# Nanobody variants against an SRPBCC domain-containing protein

This site on an SRPBCC domain-containing protein from Bacteroidota poses a mixed chemical problem. Aromatic side chains lie beside loops rich in amides and charges, so a binder has to cover greasy surface without stranding polar groups away from water. All structures and binding effects here are predictions from modelled interfaces, not measurements.

Target: MTTNHFTISFLVPQTPQQVFDAINNVPAWWAEDFKGASHQQGDEFEVRFFTDVHYSRHRLEEVIPAKKIVWVVTDSCLNFLQNKNEWTGTKMVFDILDDGGQTRLVFTHLGLTHEIECFNDCSHGWTQFLLHSLKNYITTGKGNPNVLNKEITDKEELIHSCN

Starting nanobody: EVQLVESGGGLVQPGGSLRLSCAASGFDNFPNYFIGWVRRAPGKGEELVARILPVFNITYYADSVKGRFTISADISKNTAYLQMNSLRVEDTAVYYCARTRSRHRVRTPNTIWGQGTLVTVSS

Folding the sequences together gives this model.
Amino acid sequence: MTTNHFTISFLVPQTPQQVFDAINNVPAWWAEDFKGASHQQGDEFEVRFFTDVHYSRHRLEEVIPAKKIVWVVTDSCLNFLQNKNEWTGTKMVFDILDDGGQTRLVFTHLGLTHEIECFNDCSHGWTQFLLHSLKNYITTGKGNPNVLNKEITDKEELIHSCN
Amino acid sequence: EVQLVESGGGLVQPGGSLRLSCAASGFDNFPNYFIGWVRRAPGKGEELVARILPVFNITYYADSVKGRFTISADISKNTAYLQMNSLRVEDTAVYYCARTRSRHRVRTPNTIWGQGTLVTVSS
């Protein structure tokens, strides 16, 4: 049985190092509600979307400057799913390639296949953040991350983990 | 200035259909906000009818409209839609579009409201 993991790519005129640095600045393109570190192998960070929609914790499993970044999901709660922790154990792979004088980013979410519950919703979200936030951040300096919602900072509403 | 402009209301017979639009302007990052439709019938309170989070395309529907109404968004146009099918007299209300950052609460200090569009379902 062939397994197709979600993948998407785009091309930018910026250098591989600039793309690498942008990916690591997670709050600038993905989620402003960010805690931890995301620049060296072994670093851990966590993000929250909309207080209680999505929580995930990540470790930088592999970091090759200007070439590759791999996040492993160490904990997760996607509160819109029945299988709320299905991201746990999956990986986000960022391959940064030199492509004819430009830089190509290839993103693969290993474990995000059409057979799991969130494939459509999570693929839609990745497409928005990668093509319309990260790419824009790389090329213009302005991303479109999920914003920190200070008006609902009541700890009762915070999502931490499904465990 | 952030604005939500509703359109598509009107008079329709029971069993008919209408499509409401909510065009958003004056802000970036449209996909990262909840867009919802709230209705208010005369002499009745507010009812959250449907809600979408466009970035993930996740939706919510009130039990009273499940199977009849469909909420959607076109991110390239900063617009949300409410397709209302199999309309009933009890769907008669002013329908308001609302932008919020909260999954659970529509009426918050940061909620942006449209001016509303009247839907009348009558023979």

Numbering runs sequentially along each chain and follows no antibody scheme. Every change is to the binder, and each mutant is built on the working design, the best one so far.

## F56W

F56, in CDR2, rests against target F49, V53, G125 and F129. F56W likely makes the nanobody a tighter binder than the starting design. The tryptophan keeps F49 and V53 and trades G125 and F129 for H54, so the larger ring may fit the strand side of this patch better. The change is carried forward.

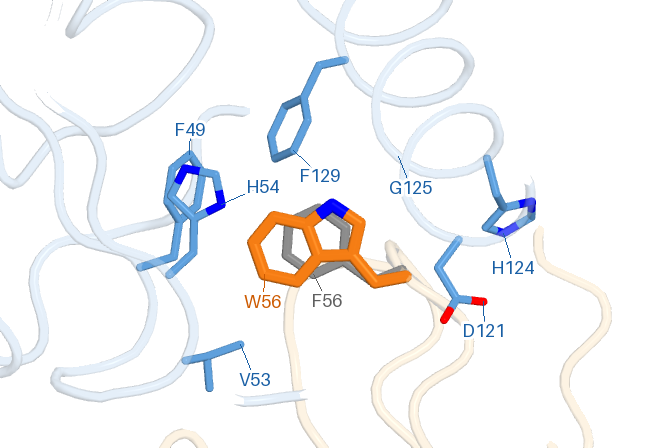
F56W, with the old side chain gray, the new one orange and target residues, including F49, V53 and H54, blue. Only one of the repeated predictions is pictured each time, with dashes for its possible hydrogen bonds; the text counts only contacts that most of the models share.

## N29D/W56Y/H104R

Binder N29 lies against target N144 and hydrogen-bonds to the P145 backbone, W56 contacts target F49, V53 and H54, and H104 grazes target D52. In the prediction, this mutant performs far worse than the working design. R104 gains a salt bridge to D52 and Y56 a hydrogen bond to H54, but the contacts with F49 and P145 disappear. Those losses may outweigh the gains, though no single change can be blamed.

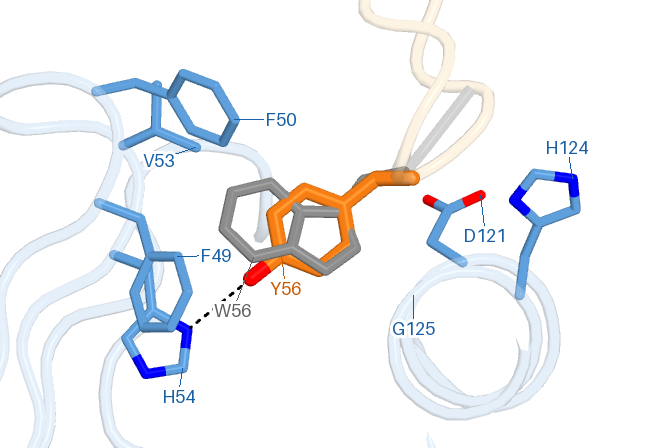
W56Y beside target F49, F50, V53 and H54.

## S102Q

S102, in CDR3, only brushes target N149. With S102Q, predicted binding stays about where it was. The glutamine reaches target I152, while binder R103 loses its packing against target D52, possibly an even trade. Serine stays.

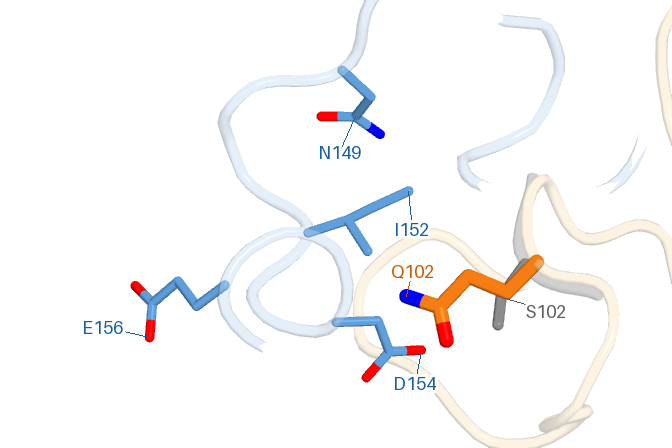
S102Q near target N149 and I152.

## D28N/N32S/P54L

Binder D28 lightly touches target K142 and N144, and the P54 backbone hydrogen-bonds to target H124. Binder N32 contacts target F129 and hydrogen-bonds to N146 and the N144 backbone. This mutant is computed to bind far more weakly than the working design. All three new residues make only glancing contacts, and binder N29 loses its bond to target P145. The missing hydrogen bonds are a plausible cause.

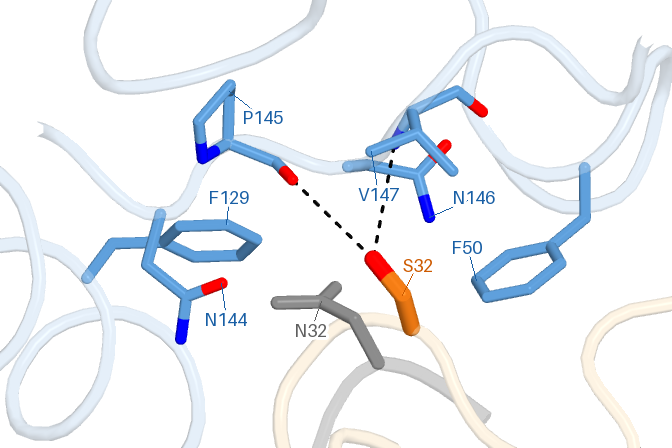
N32S among target F129, N144, P145 and N146.

## N29S

N29, in CDR1, sits against target N144 and bonds to the P145 backbone. The N29S mutant is expected to bind more weakly than the working design. Serine hydrogen-bonds to N144 instead, and binder N32 loses its bond to target N146. The longer amide may hold CDR1 in better register with this target loop.

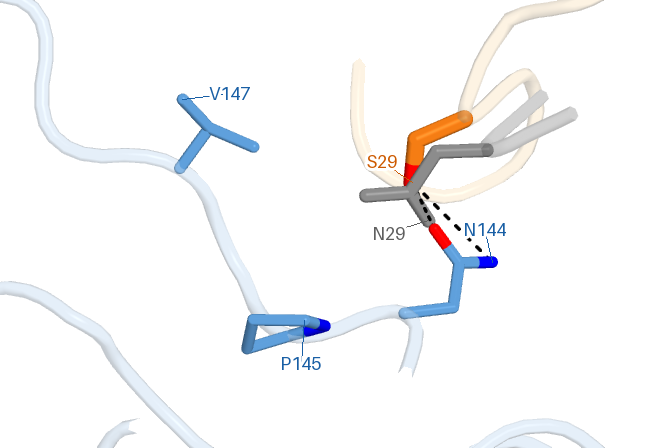
N29S beside target N144, P145 and V147.

## N32Y

N32, also in CDR1, nestles against target F129 and N146, bonding to N146 and the N144 backbone. With N32Y, predicted affinity falls far below that of the working design. The mutant cannot be placed reliably on the target, so its contacts are unknown. A phenol ring may simply be too large for the space the amide occupies.

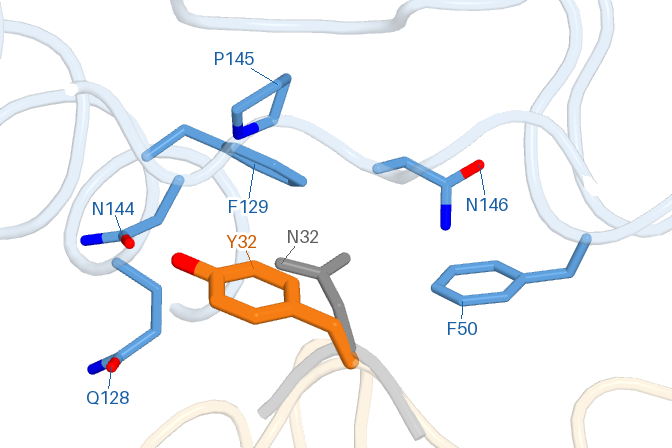
N32Y with target F129, N144 and N146.

## L53W/W56K/H104R

Binder L53 leans on target F50, W56 covers target F49, V53 and H54, and H104 just reaches target D52. L53W/W56K/H104R likely makes the nanobody a far looser binder than the working design. No dependable binding geometry emerges. Placing a charge in the aromatic patch and crowding F50 are both possible costs, which this mutant cannot separate.

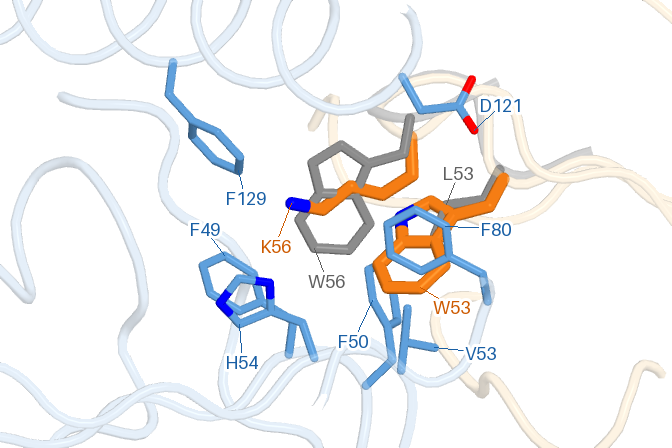
W56K and L53W, laid onto the earlier design's pose, near target F49, F50, V53 and H54.

## P54L

P54, in CDR2, hydrogen-bonds through its backbone to target H124. The modelled P54L mutant performs worse against the target than the working design. That bond survives, and binder W56 even adds target F50 and F80, so the contacts do not explain the decline. Proline's rigidity may help preshape the loop.

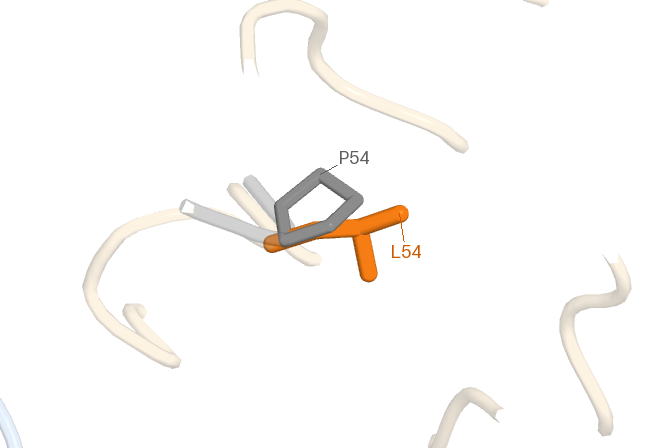
P54L, with no target residue close enough to be drawn.

## V55L

V55, in CDR2, contacts target Q128 and F129 and shares a backbone hydrogen bond with G125. When it comes to V55L, predicted binding gets worse. Leucine adds packing against target F50 and G125, but the G125 hydrogen bond goes, as does the one from binder P54 to target H124. The extra bulk probably shifts the CDR2 backbone against the helix.

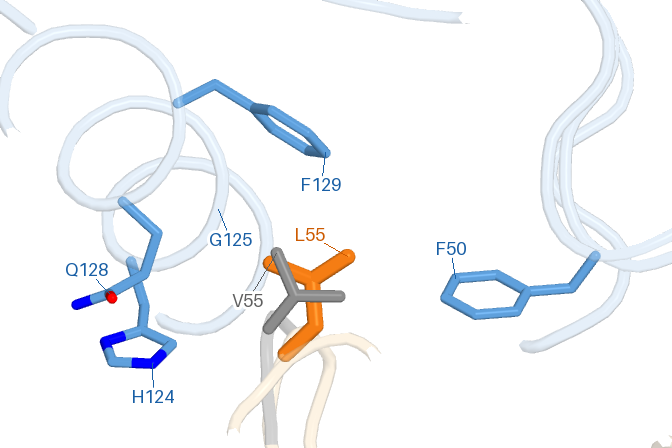
V55L among target F50, G125, Q128 and F129.

## F34S/L53S/N57D

Binder F34 and L53 both press on target F50, while N57 skims target D121 and H124. This mutant is predicted to bind much more weakly than the working design. Its position on the target is too uncertain to assign contacts. The serines would remove hydrophobic cover from F50, and the aspartate could repel D121.

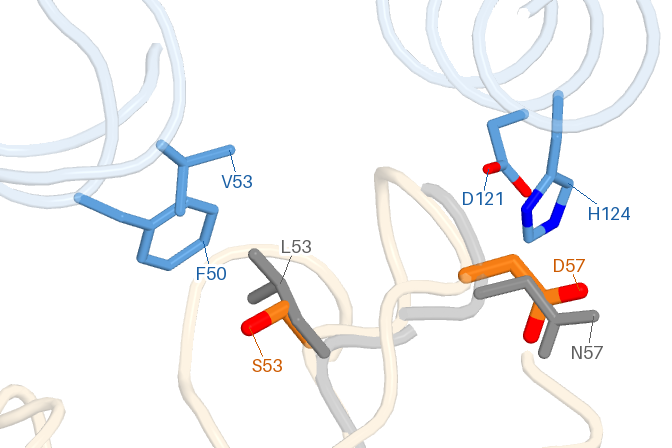
N57D and L53S with target F50, V53, D121 and H124.

## N57I/R103K/N110S

Binder N57 makes slight contact with target D121 and H124. In CDR3, R103 forms a salt bridge with target D52, and N110 rests on target E151. This mutant is expected to show stronger binding than the working design. I57 settles against H124, K103 keeps the salt bridge, S110 hydrogen-bonds to E151, and binder W56 picks up target F80. Better packing around CDR2 may contribute, but no change is isolated here. All three are carried forward.

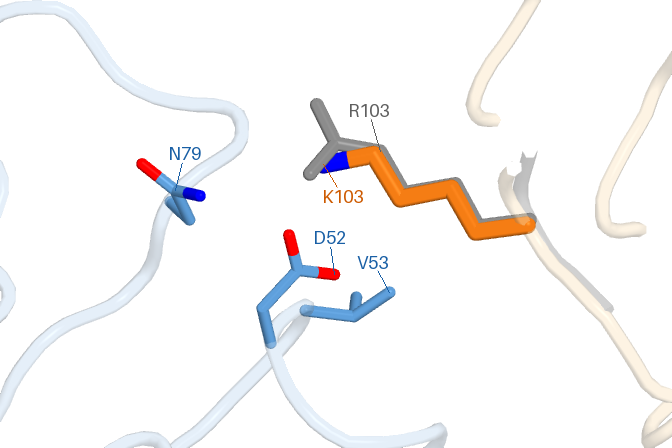
R103K beside target D52, V53 and N79.

## W56Q/R105Y/T108R

Binder W56 now contacts target F49, V53, H54 and F80. Binder R105 pairs with target E156, and T108 hydrogen-bonds to target E151. Relative to the working design, this mutant's computed affinity is sharply lowered. R108 takes over the E156 salt bridge and Y105 bonds to the target K155 backbone, but Q56 only grazes its surroundings. Lost aromatic packing seems the likeliest cause, though the changes are not tested separately.

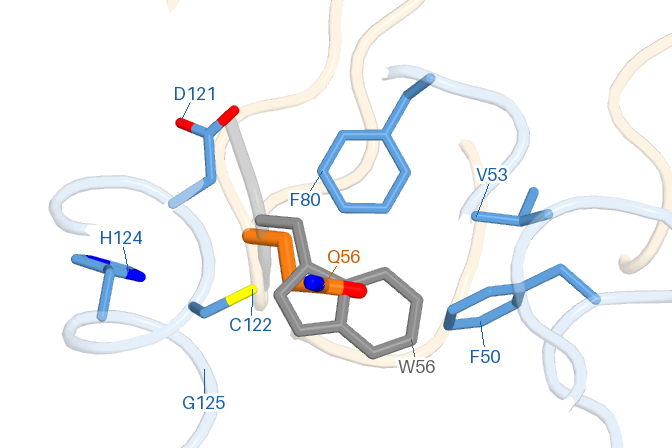
W56Q near target F80, D121, H124 and G125.

## F34L

F34, in CDR1, lies against target F50. F34L likely makes the nanobody a much looser binder than the working design. Leucine still reaches F50, but binder W56 leaves target V53 and F80 for W87 and C122. The phenyl ring may both suit F50 better and help keep W56 seated.

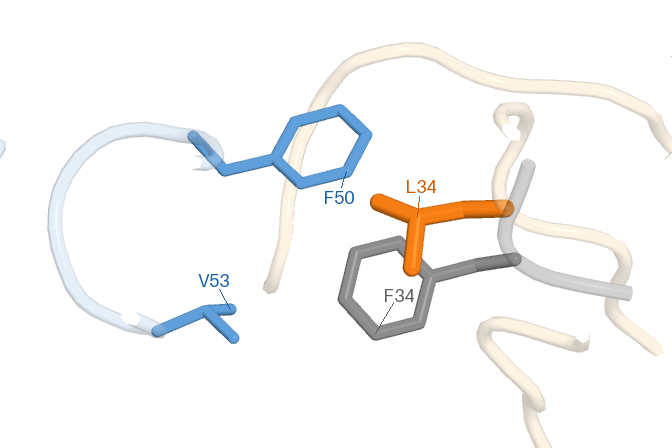
F34L beside target F50 and V53.

## N29D

Binder N29 still touches target N144 and bonds to the P145 backbone. In the prediction, N29D performs worse than the working design. Aspartate keeps the N144 contact but loses the bond, presumably because a carboxylate has no hydrogen to donate to a backbone carbonyl. As with serine here, contact between binder N32 and target N146 also suffers.

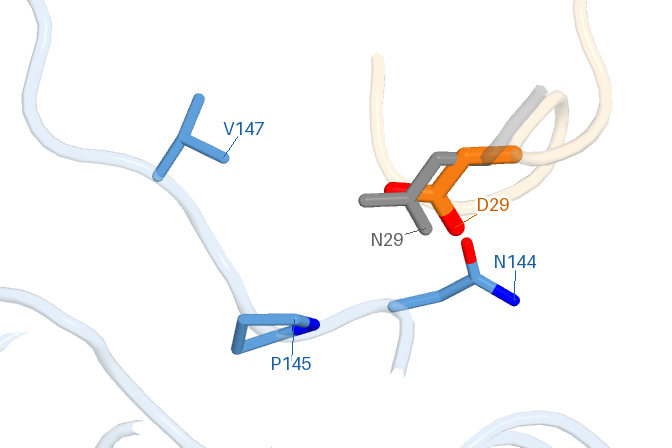
N29D beside target N144, P145 and V147.

## N29G/W56F/I57G

Binder N29 engages target N144 and P145, W56 fills the patch around target F49 and F80, and I57 rests on target H124. With these changes, modelled binding gets far worse. There is no trustworthy pose to inspect. The glycines remove side-chain contacts and may loosen both loops, while W56F undoes an earlier gain.

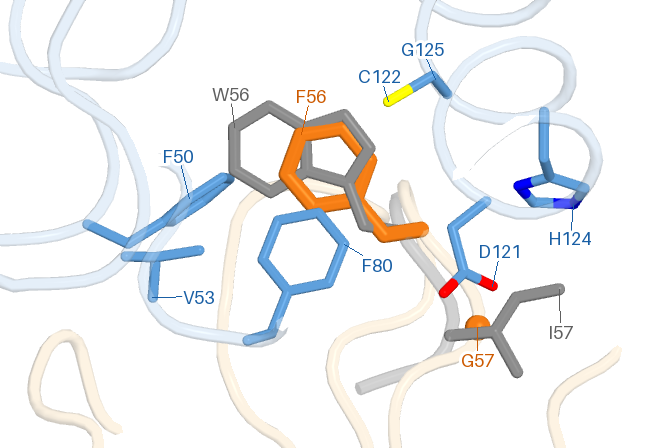
W56F and I57G with target F50, V53, F80 and H124.

## S110N

Binder S110 hydrogen-bonds to target E151 through both backbone and side chain. The S110N mutant is computed to bind about as strongly as the working design. Asparagine also bonds to E151 and lies against it, so either residue seems to serve. This suggests that the N57I/R103K/N110S gain comes mainly from position 57, 103 or both. Serine stays.

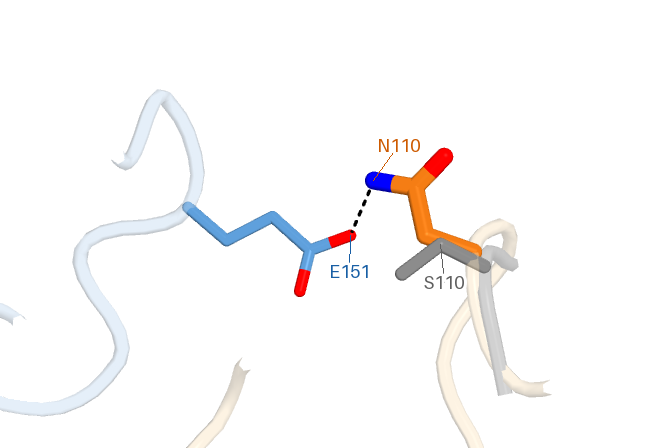
S110N beside target E151.

## P31W

P31, in CDR1, makes only faint contact with target Q128. The P31W mutant is predicted to bind more strongly than the working design. Tryptophan spreads across target Q128, F129 and H132, probably burying helix surface that proline leaves open. Binder N29 loses its bond to target P145, but N32 gains bonds to the N144 and P145 backbones, which may compensate. The change is kept.

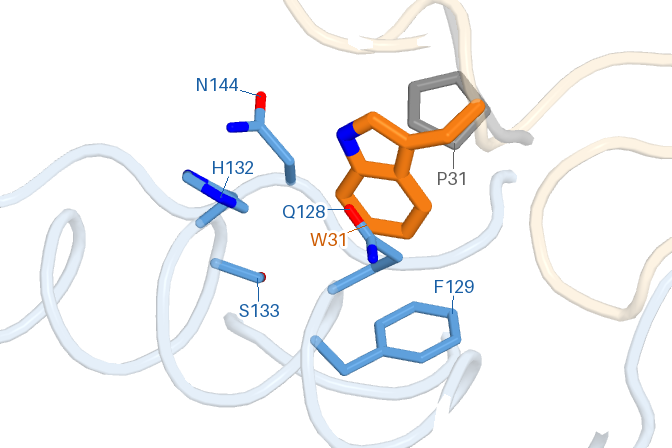
P31W beside target Q128, F129 and H132.

## The design with P31W/F56W/N57I/R103K/N110S

The best design overall carries these five changes. Its interface is modelled with confidence, and it is predicted to bind far better than the start.

Final sequence: EVQLVESGGGLVQPGGSLRLSCAASGFDNFWNYFIGWVRRAPGKGEELVARILPVWIITYYADSVKGRFTISADISKNTAYLQMNSLRVEDTAVYYCARTRSKHRVRTPSTIWGQGTLVTVSS

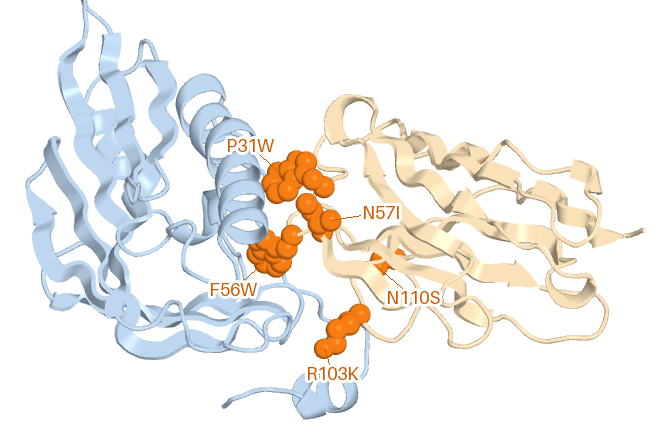
The whole final complex, with the target pale blue, the binder pale orange and side chains that differ from the start as orange spheres.

## What this target wants from a binder

The predictions favor large aromatic side chains at three binder positions: W31 on the helix bearing target Q128, F129 and H132, F34 against target F50, and W56 among target F49, F50, V53, H54 and F80. Nearby, fit appears to matter more than added bulk, since P54 and V55 are each preferred to leucine.

Along the target loop from N144 to N146, the predictions favor asparagines at binder positions 29 and 32, whose amides can donate hydrogen bonds. In CDR3, a positive residue at 103 pairs with target D52, and serine or asparagine at 110 suits target E151. Binder I57, against target H124, and K103 are supported only as part of a combined change.

The single changes to avoid are leucine at 34, 54 or 55, tyrosine at 32, and serine or aspartate at 29. Every combination that replaces W56 also fares far worse in the predictions, even when it adds a salt bridge elsewhere.